Designing a minibinder against a DUF86 domain-containing protein

How can a small helical protein cover a patch of oily side chains while also suiting the charged groups around it? That is the problem posed by this largely helical site on a bacterial DUF86 domain-containing protein. Structures and outcomes here are all computer predictions, and real binding may differ.

Target sequence: MCVPSSDPIQRFQDILENIARIERYTDGFDLPAFMGDHRTYDAVERCLERISEASKKLGTVAETLCPDIPWPKIRALGNFLRHE

Starting binder: DEERKEKNKEIASPLKAILKMIRSLIDMMDDEDSKEIKEAVFEKLDIIDDLIDSNINDEKELIALVVEGFKLLRELRQ

Here is the predicted structure of the unmutated complex.
Amino acid sequence: MCVPSSDPIQRFQDILENIARIERYTDGFDLPAFMGDHRTYDAVERCLERISEASKKLGTVAETLCPDIPWPKIRALGNFLRHE
Amino acid sequence: DEERKEKNKEIASPLKAILKMIRSLIDMMDDEDSKEIKEAVFEKLDIIDDLIDSNINDEKELIALVVEGFKLLRELRQ
Repeated sequence: MCVPSSDPIQRFQDILENIARIERYTDGFDLPAFMGDHRTYDAVERCLERISEASKKLGTVAETLCPDIPWPKIRALGNFLRHE
Repeated sequence: DEERKEKNKEIASPLKAILKMIRSLIDMMDDEDSKEIKEAVFEKLDIIDDLIDSNINDEKELIALVVEGFKLLRELRQ
């Protein structure tokens, strides 16, 4: 039987893509520069929300793929980020 | 104030989970010749974990510390 309507491979690729975005967005920023750049901060926060959301959609496949990652905590992260 | 510190404690655990994810990605890198480099990065990640636990940071500072973790991952990928 095929996996749920949300493709688990695509959900994991969403996570990796948002990690890559954070890496690109923060390239060349030291900590004080990051703290002073609201646009970059907002973009990073949005990527973290997307990682959290993809982790929810990945379901228990996440634990099978990477059992050492504390997935329940990652899924909860979006609850603490205040953006839609 | 005490409410703000309690809220920062609540987000610290999820943010540390992101650092665990970064550590797992580093462990999955196929690199026989850079074991020492990986260990040095893991030591830096431990320092970041400690700073997050220090309970003196606001949310923006906590996210900035997690960004330092992503910068370490990028450096390893070159």

The 78-residue binder meets the target with its first and third helices. Every substitution is in the binder, and each variant is made from and compared with the incumbent, the best design so far.

1. What does S13→A + E59→M + L73→Y do? S13 hydrogen-bonds to target K73, E59 sits near the like-charged target E45, and L73 grazes target I19 and E23. The predicted effect is neutral, so the starting design stays. A13 rests against target K73, Y73 meets target I19, and M59 makes little contact. Relieving the repulsion may merely offset the lost hydrogen bond.

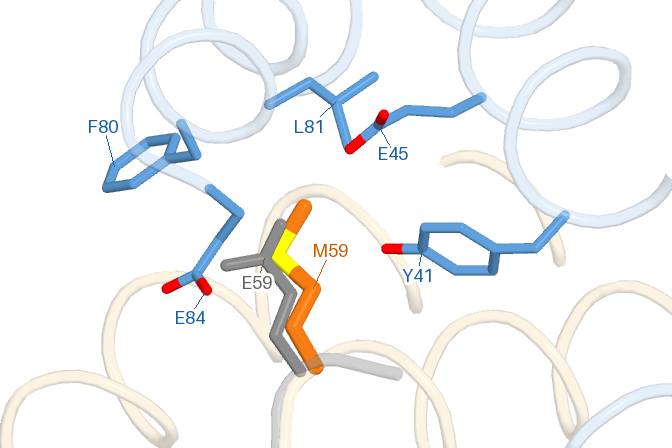
E59→M near target Y41, E45 and E84, with the old side chain gray, the new one orange and target residues blue. Only one of the repeated predictions is pictured each time, with dashes for its possible hydrogen bonds; the text goes by what most predictions agree on, which may be fewer bonds.

2. How does A17→M + F70→M + K71→R fare? A17 lies against target P70 and K73, F70 nestles among target I19, I22 and L48, and K71 hydrogen-bonds to the backbone of target F29. The predicted effect is strongly negative, and the binder has no reliable placement. Methionine may crowd position 17 or fill the phenylalanine's space poorly.

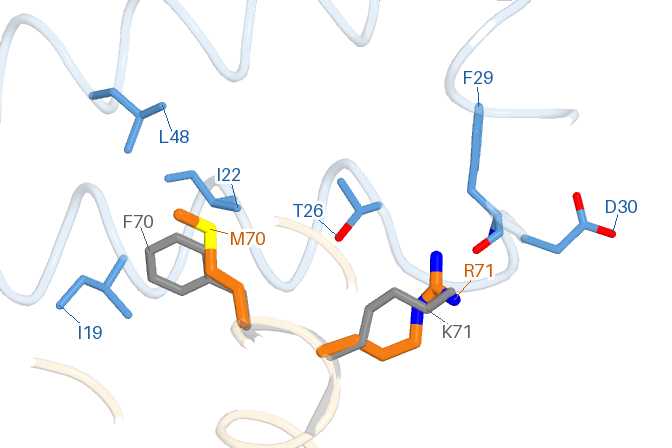
F70→M + K71→R laid onto the earlier design's pose, with target I19, I22, F29 and L48.

3. What about I63→D + A64→F + F70→I? In helix 3, I63 contacts target F34 and Y41, A64 contacts target F34, and F70 sits among target I19, I22 and L48. A large negative effect is predicted, with no dependable complex. Burying aspartate against aromatic rings is probably costly, though either change in size could also spoil the fit.

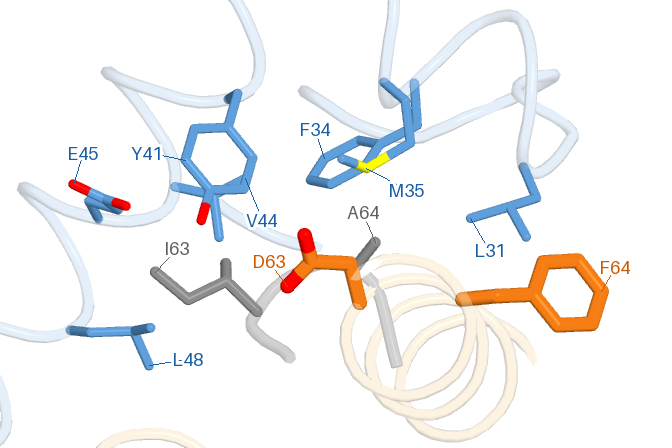
I63→D + A64→F beside target F34, Y41 and E45.

4. What follows from P14→S + E59→K + R74→K? P14 leans on target L77 and F80, E59 faces target E45, and R74 contacts target E23 and pairs with target D27. The predicted effect is positive, and this variant becomes the incumbent. K59 forms a salt bridge with target E45, S14 hydrogen-bonds to the backbone of target K73, and K74 keeps the D27 pairing. Binder K7 also reaches target F80 and H83. Turning repulsion into attraction may help, as may removing a proline from a helix, but neither is tested alone.

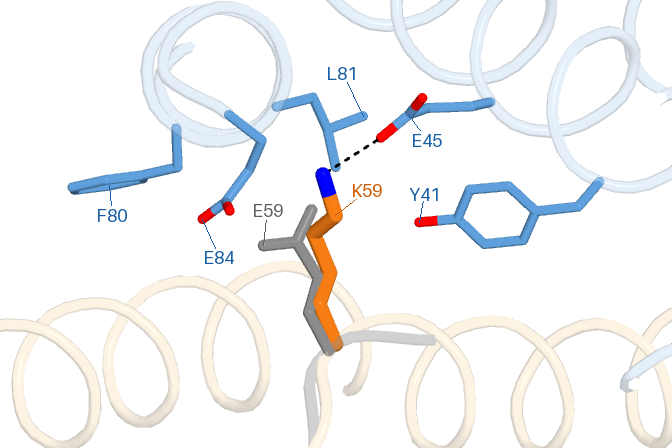
E59→K with target Y41, E45 and E84.

5. Where does E10→M + A17→F + V67→N lead? E10 pairs with target K73 and touches target F80, A17 meets target P70 and I74, and V67 lies against target T26 and F34. Here the predicted effect is sharply negative, and the binding arrangement is uncertain. Likely causes include bulk at 17 and a polar amide in valine's mostly oily surroundings.

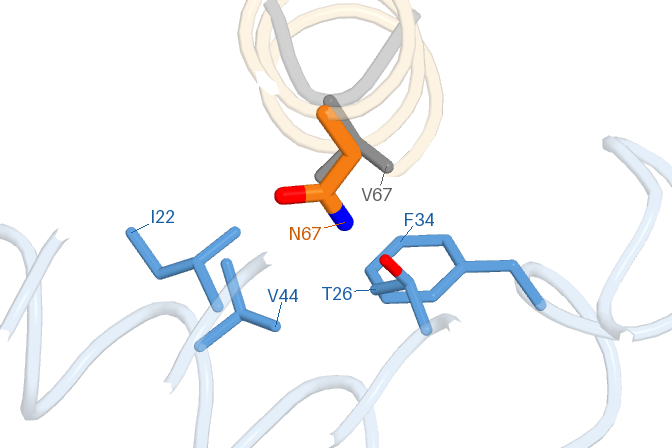
V67→N among target I22, T26, F34 and V44.

6. What happens with A17→G + K60→R + E61→P? A17 contacts target P70 and I74. K60 lies along target M35 and Y41, hydrogen-bonding to the M35 backbone, while E61 just brushes that methionine. The predicted effect is negligible, and the incumbent stays. R60 preserves the lysine's contacts, P61 settles against target M35, and G17 makes only light contact. Position 17 seems to tolerate shrinking.

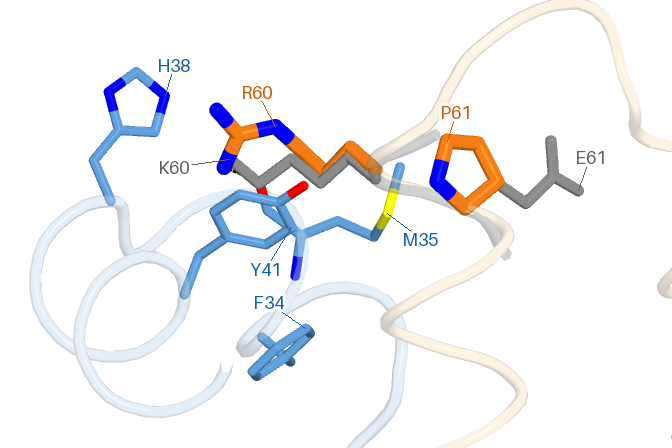
K60→R + E61→P near target M35, H38 and Y41.

7. How does the site respond to A17→M + A64→L + R77→V? A17 faces target P70 and I74, A64 faces target F34 and M35, and R77 forms a salt bridge with target E23. The effect is predicted to be heavily negative, leaving no trustworthy pose. Enlarging both alanines may hold the helices away from the target, and valine cannot keep the charge pair.

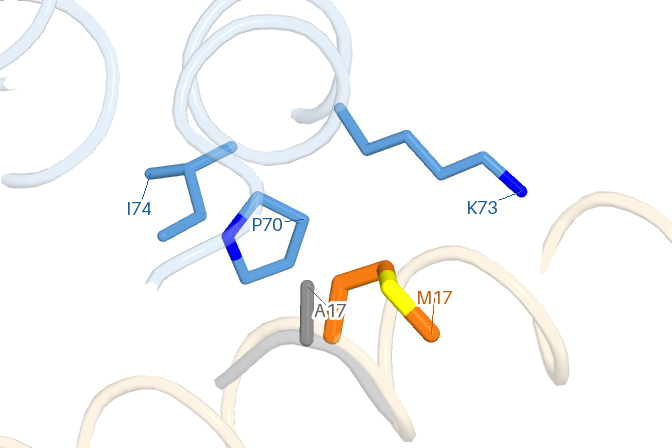
A17→M beside target P70, K73 and I74.

8. What comes of D1→S + K7→R + E61→K? D1 has no stable partner, K7 hydrogen-bonds to the backbone of target F80 and H83, and E61 skims target M35. A positive effect is predicted, making this the new incumbent. S1 remains free, R7 keeps only the F80 packing, and K61 rests on target M35. Binder A64 and V67 gain target L31 and V44, respectively. Helix 3 may seat better, and shedding negative charge may suit the target's nearby acids, but the contacts offer no clear explanation.

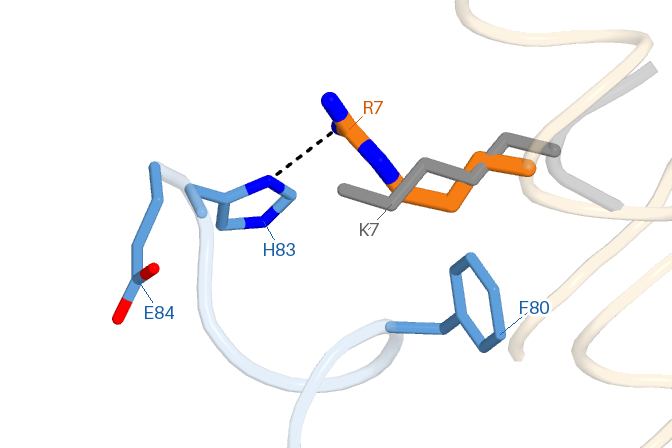
K7→R near target F80, H83 and E84.

9. What does I11→Q + A64→R + K74→F bring? I11 touches target F80, A64 sits against target L31, F34 and M35, and K74 pairs with target D27. The predicted effect is negative. Q11 still meets target F80 and F74 finds target I19, I22 and E23, but the salt bridge disappears and R64 loses target F34. Neighboring helix 3 contacts also go, suggesting that arginine displaces the helix.

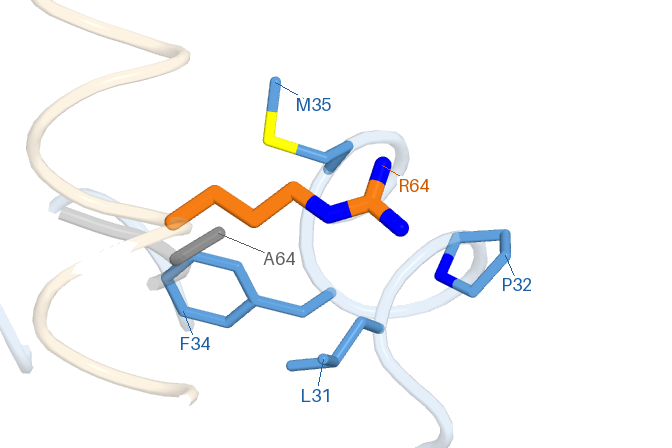
A64→R with target L31, F34 and M35.

10. Does K20→T + L25→I + L65→Y matter? K20 rests on target P70, L25 rests on target L16, and L65 grazes target L31. The predicted effect is about nil, so nothing is carried forward. T20 keeps its partner, I25 loosens its contact, and Y65 presses on target L31. These positions seem peripheral enough to absorb such trades.

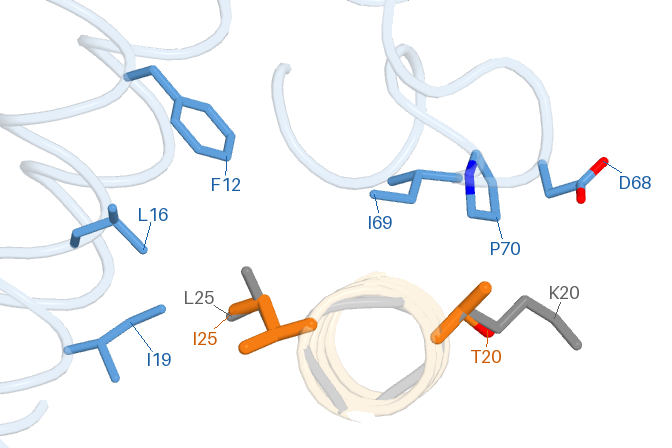
K20→T + L25→I near target L16, I19 and P70.

11. And R4→E + A64→G + K71→Q? R4 makes no lasting contact, A64 touches target L31, F34 and M35, and K71 hydrogen-bonds to the backbone of target F29. A neutral effect is predicted, and the incumbent holds. E4 stays unengaged, G64 makes only faint contact, and Q71 bonds to the backbone of target T26 and F29. Position 71 apparently can use a donor without a charge.

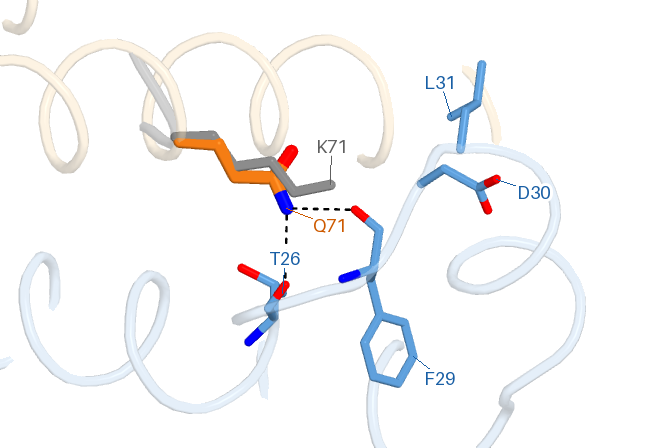
K71→Q beside target T26 and F29.

12. How does S14→L + M28→F + F70→R turn out? S14 hydrogen-bonds to the backbone of target K73 and touches target L77, M28 brushes target C66, and F70 contacts target I19, I22 and L48. The predicted effect is severely negative, with no credible placement. Arginine would bring charge into an oily hollow, and leucine may be too large where proline and serine fit.

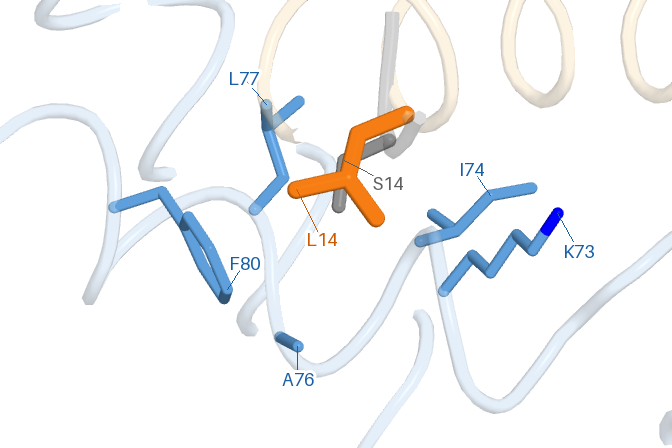
S14→L with target K73, L77 and F80.

13. What results from E10→K + L65→Y + L76→F? E10 pairs with target K73 and touches target F80, L65 skims target L31, and L76 has no regular partner. The predicted effect is neither positive nor negative, and the incumbent remains. K10 retains the F80 contact, Y65 meets target L31, and F76 stays unengaged. The lost salt bridge appears dispensable, perhaps because water competes for it.

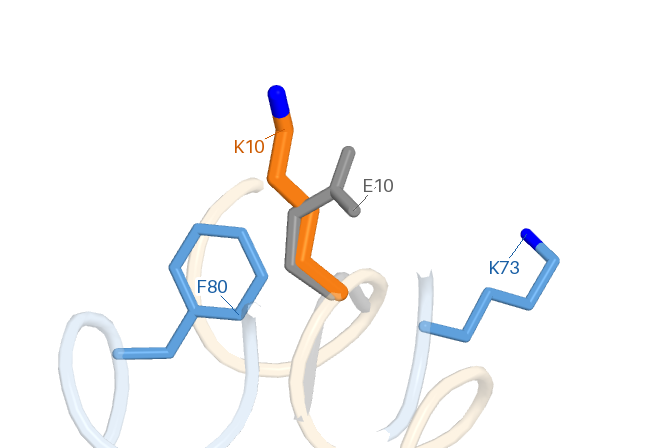
E10→K beside target K73 and F80.

14. What is the effect of M21→I + I63→M + A64→E? M21 contacts target I15, I69 and I74; I63 contacts target F34, Y41, E45 and L48; and A64 contacts target L31, F34 and M35. The prediction is negative. M63 keeps the same partners, but I21 loses target I15, E64 retains only target M35, and binder K60 loses its backbone hydrogen bond. A larger, charged residue at 64 may disturb this stretch, although the shorter reach at 21 could contribute.

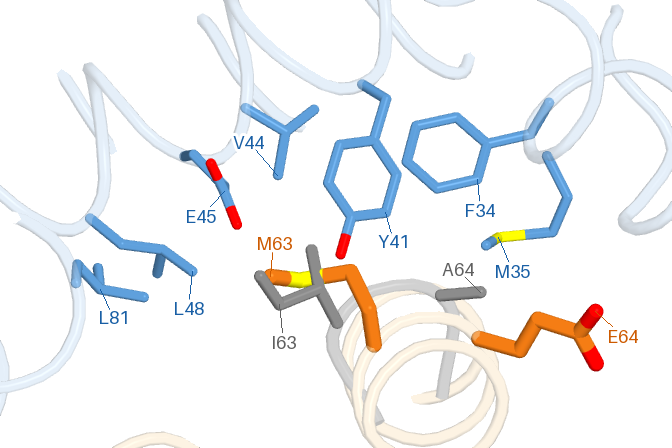
I63→M + A64→E near target F34, M35, Y41 and L48.

15. How about E10→K + K20→V + A64→G? E10 meets target K73 and F80, K20 meets target P70, and A64 meets target L31, F34 and M35. With no appreciable predicted effect, the incumbent stays. K10 and V20 keep the nonpolar contacts, while G64 touches the target only lightly. Smallness at 64 seems to matter more than alanine's own packing.

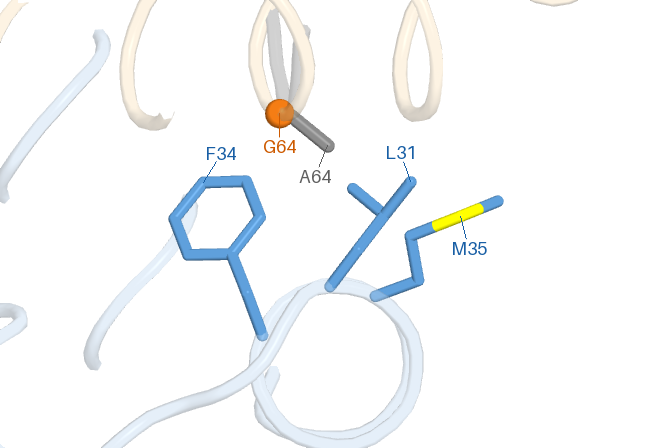
A64→G facing target L31, F34 and M35.

16. What changes with L15→F + L25→F + K59→H? L15 touches target L77, L25 touches target L16, and K59 pairs with target E45. The predicted effect is essentially neutral, and the variant is not kept. F15 adds target F80, F25 adds target F12 and I19, and H59 trades the salt bridge for a hydrogen bond to target E84. Binder R7, A17 and M21 lose contacts, which may cancel the gains.

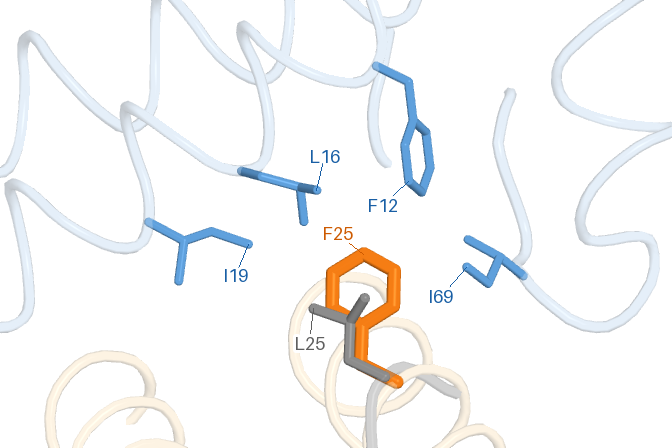
L25→F with target F12, L16 and I19.

The best design is variant 8, predicted to improve on the start, with a confidently modelled interface. It carries D1→S + K7→R + P14→S + E59→K + E61→K + R74→K.

Final binder: SEERKERNKEIASSLKAILKMIRSLIDMMDDEDSKEIKEAVFEKLDIIDDLIDSNINDKKKLIALVVEGFKLLKELRQ

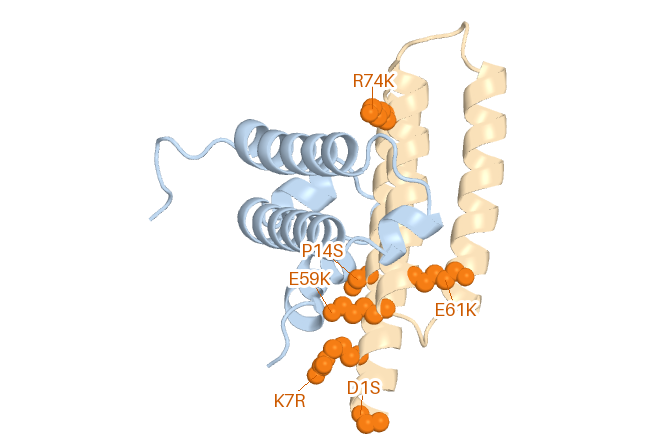
The final complex, with the target pale blue, the binder pale orange and side chains that differ from the start as orange spheres.

What, then, does this target want? Because substitutions come in groups, each preference is an inference. The predictions favor a nonpolar core: binder I18 and M21 against target I74 and its neighbors, I63 and V67 against target F34, and F70 among target I19, I22 and L48. They also favor small residues at binder positions 14, 17 and 64. Glycine is tolerated at the latter two, whereas every variant enlarging either alanine fares worse.

Around that core, the predictions favor positive binder residues at 74 and 77, facing target D27 and E23, and backbone hydrogen-bond donors at 60 and 71. Binder position 59, near target E45, suits lysine, with histidine also tolerated, while 10, 20, 25 and 65 allow some variety. The changes to avoid are replacing binder F70, putting polar groups at 63 or 67, and adding bulk where the helices lie closest to the target.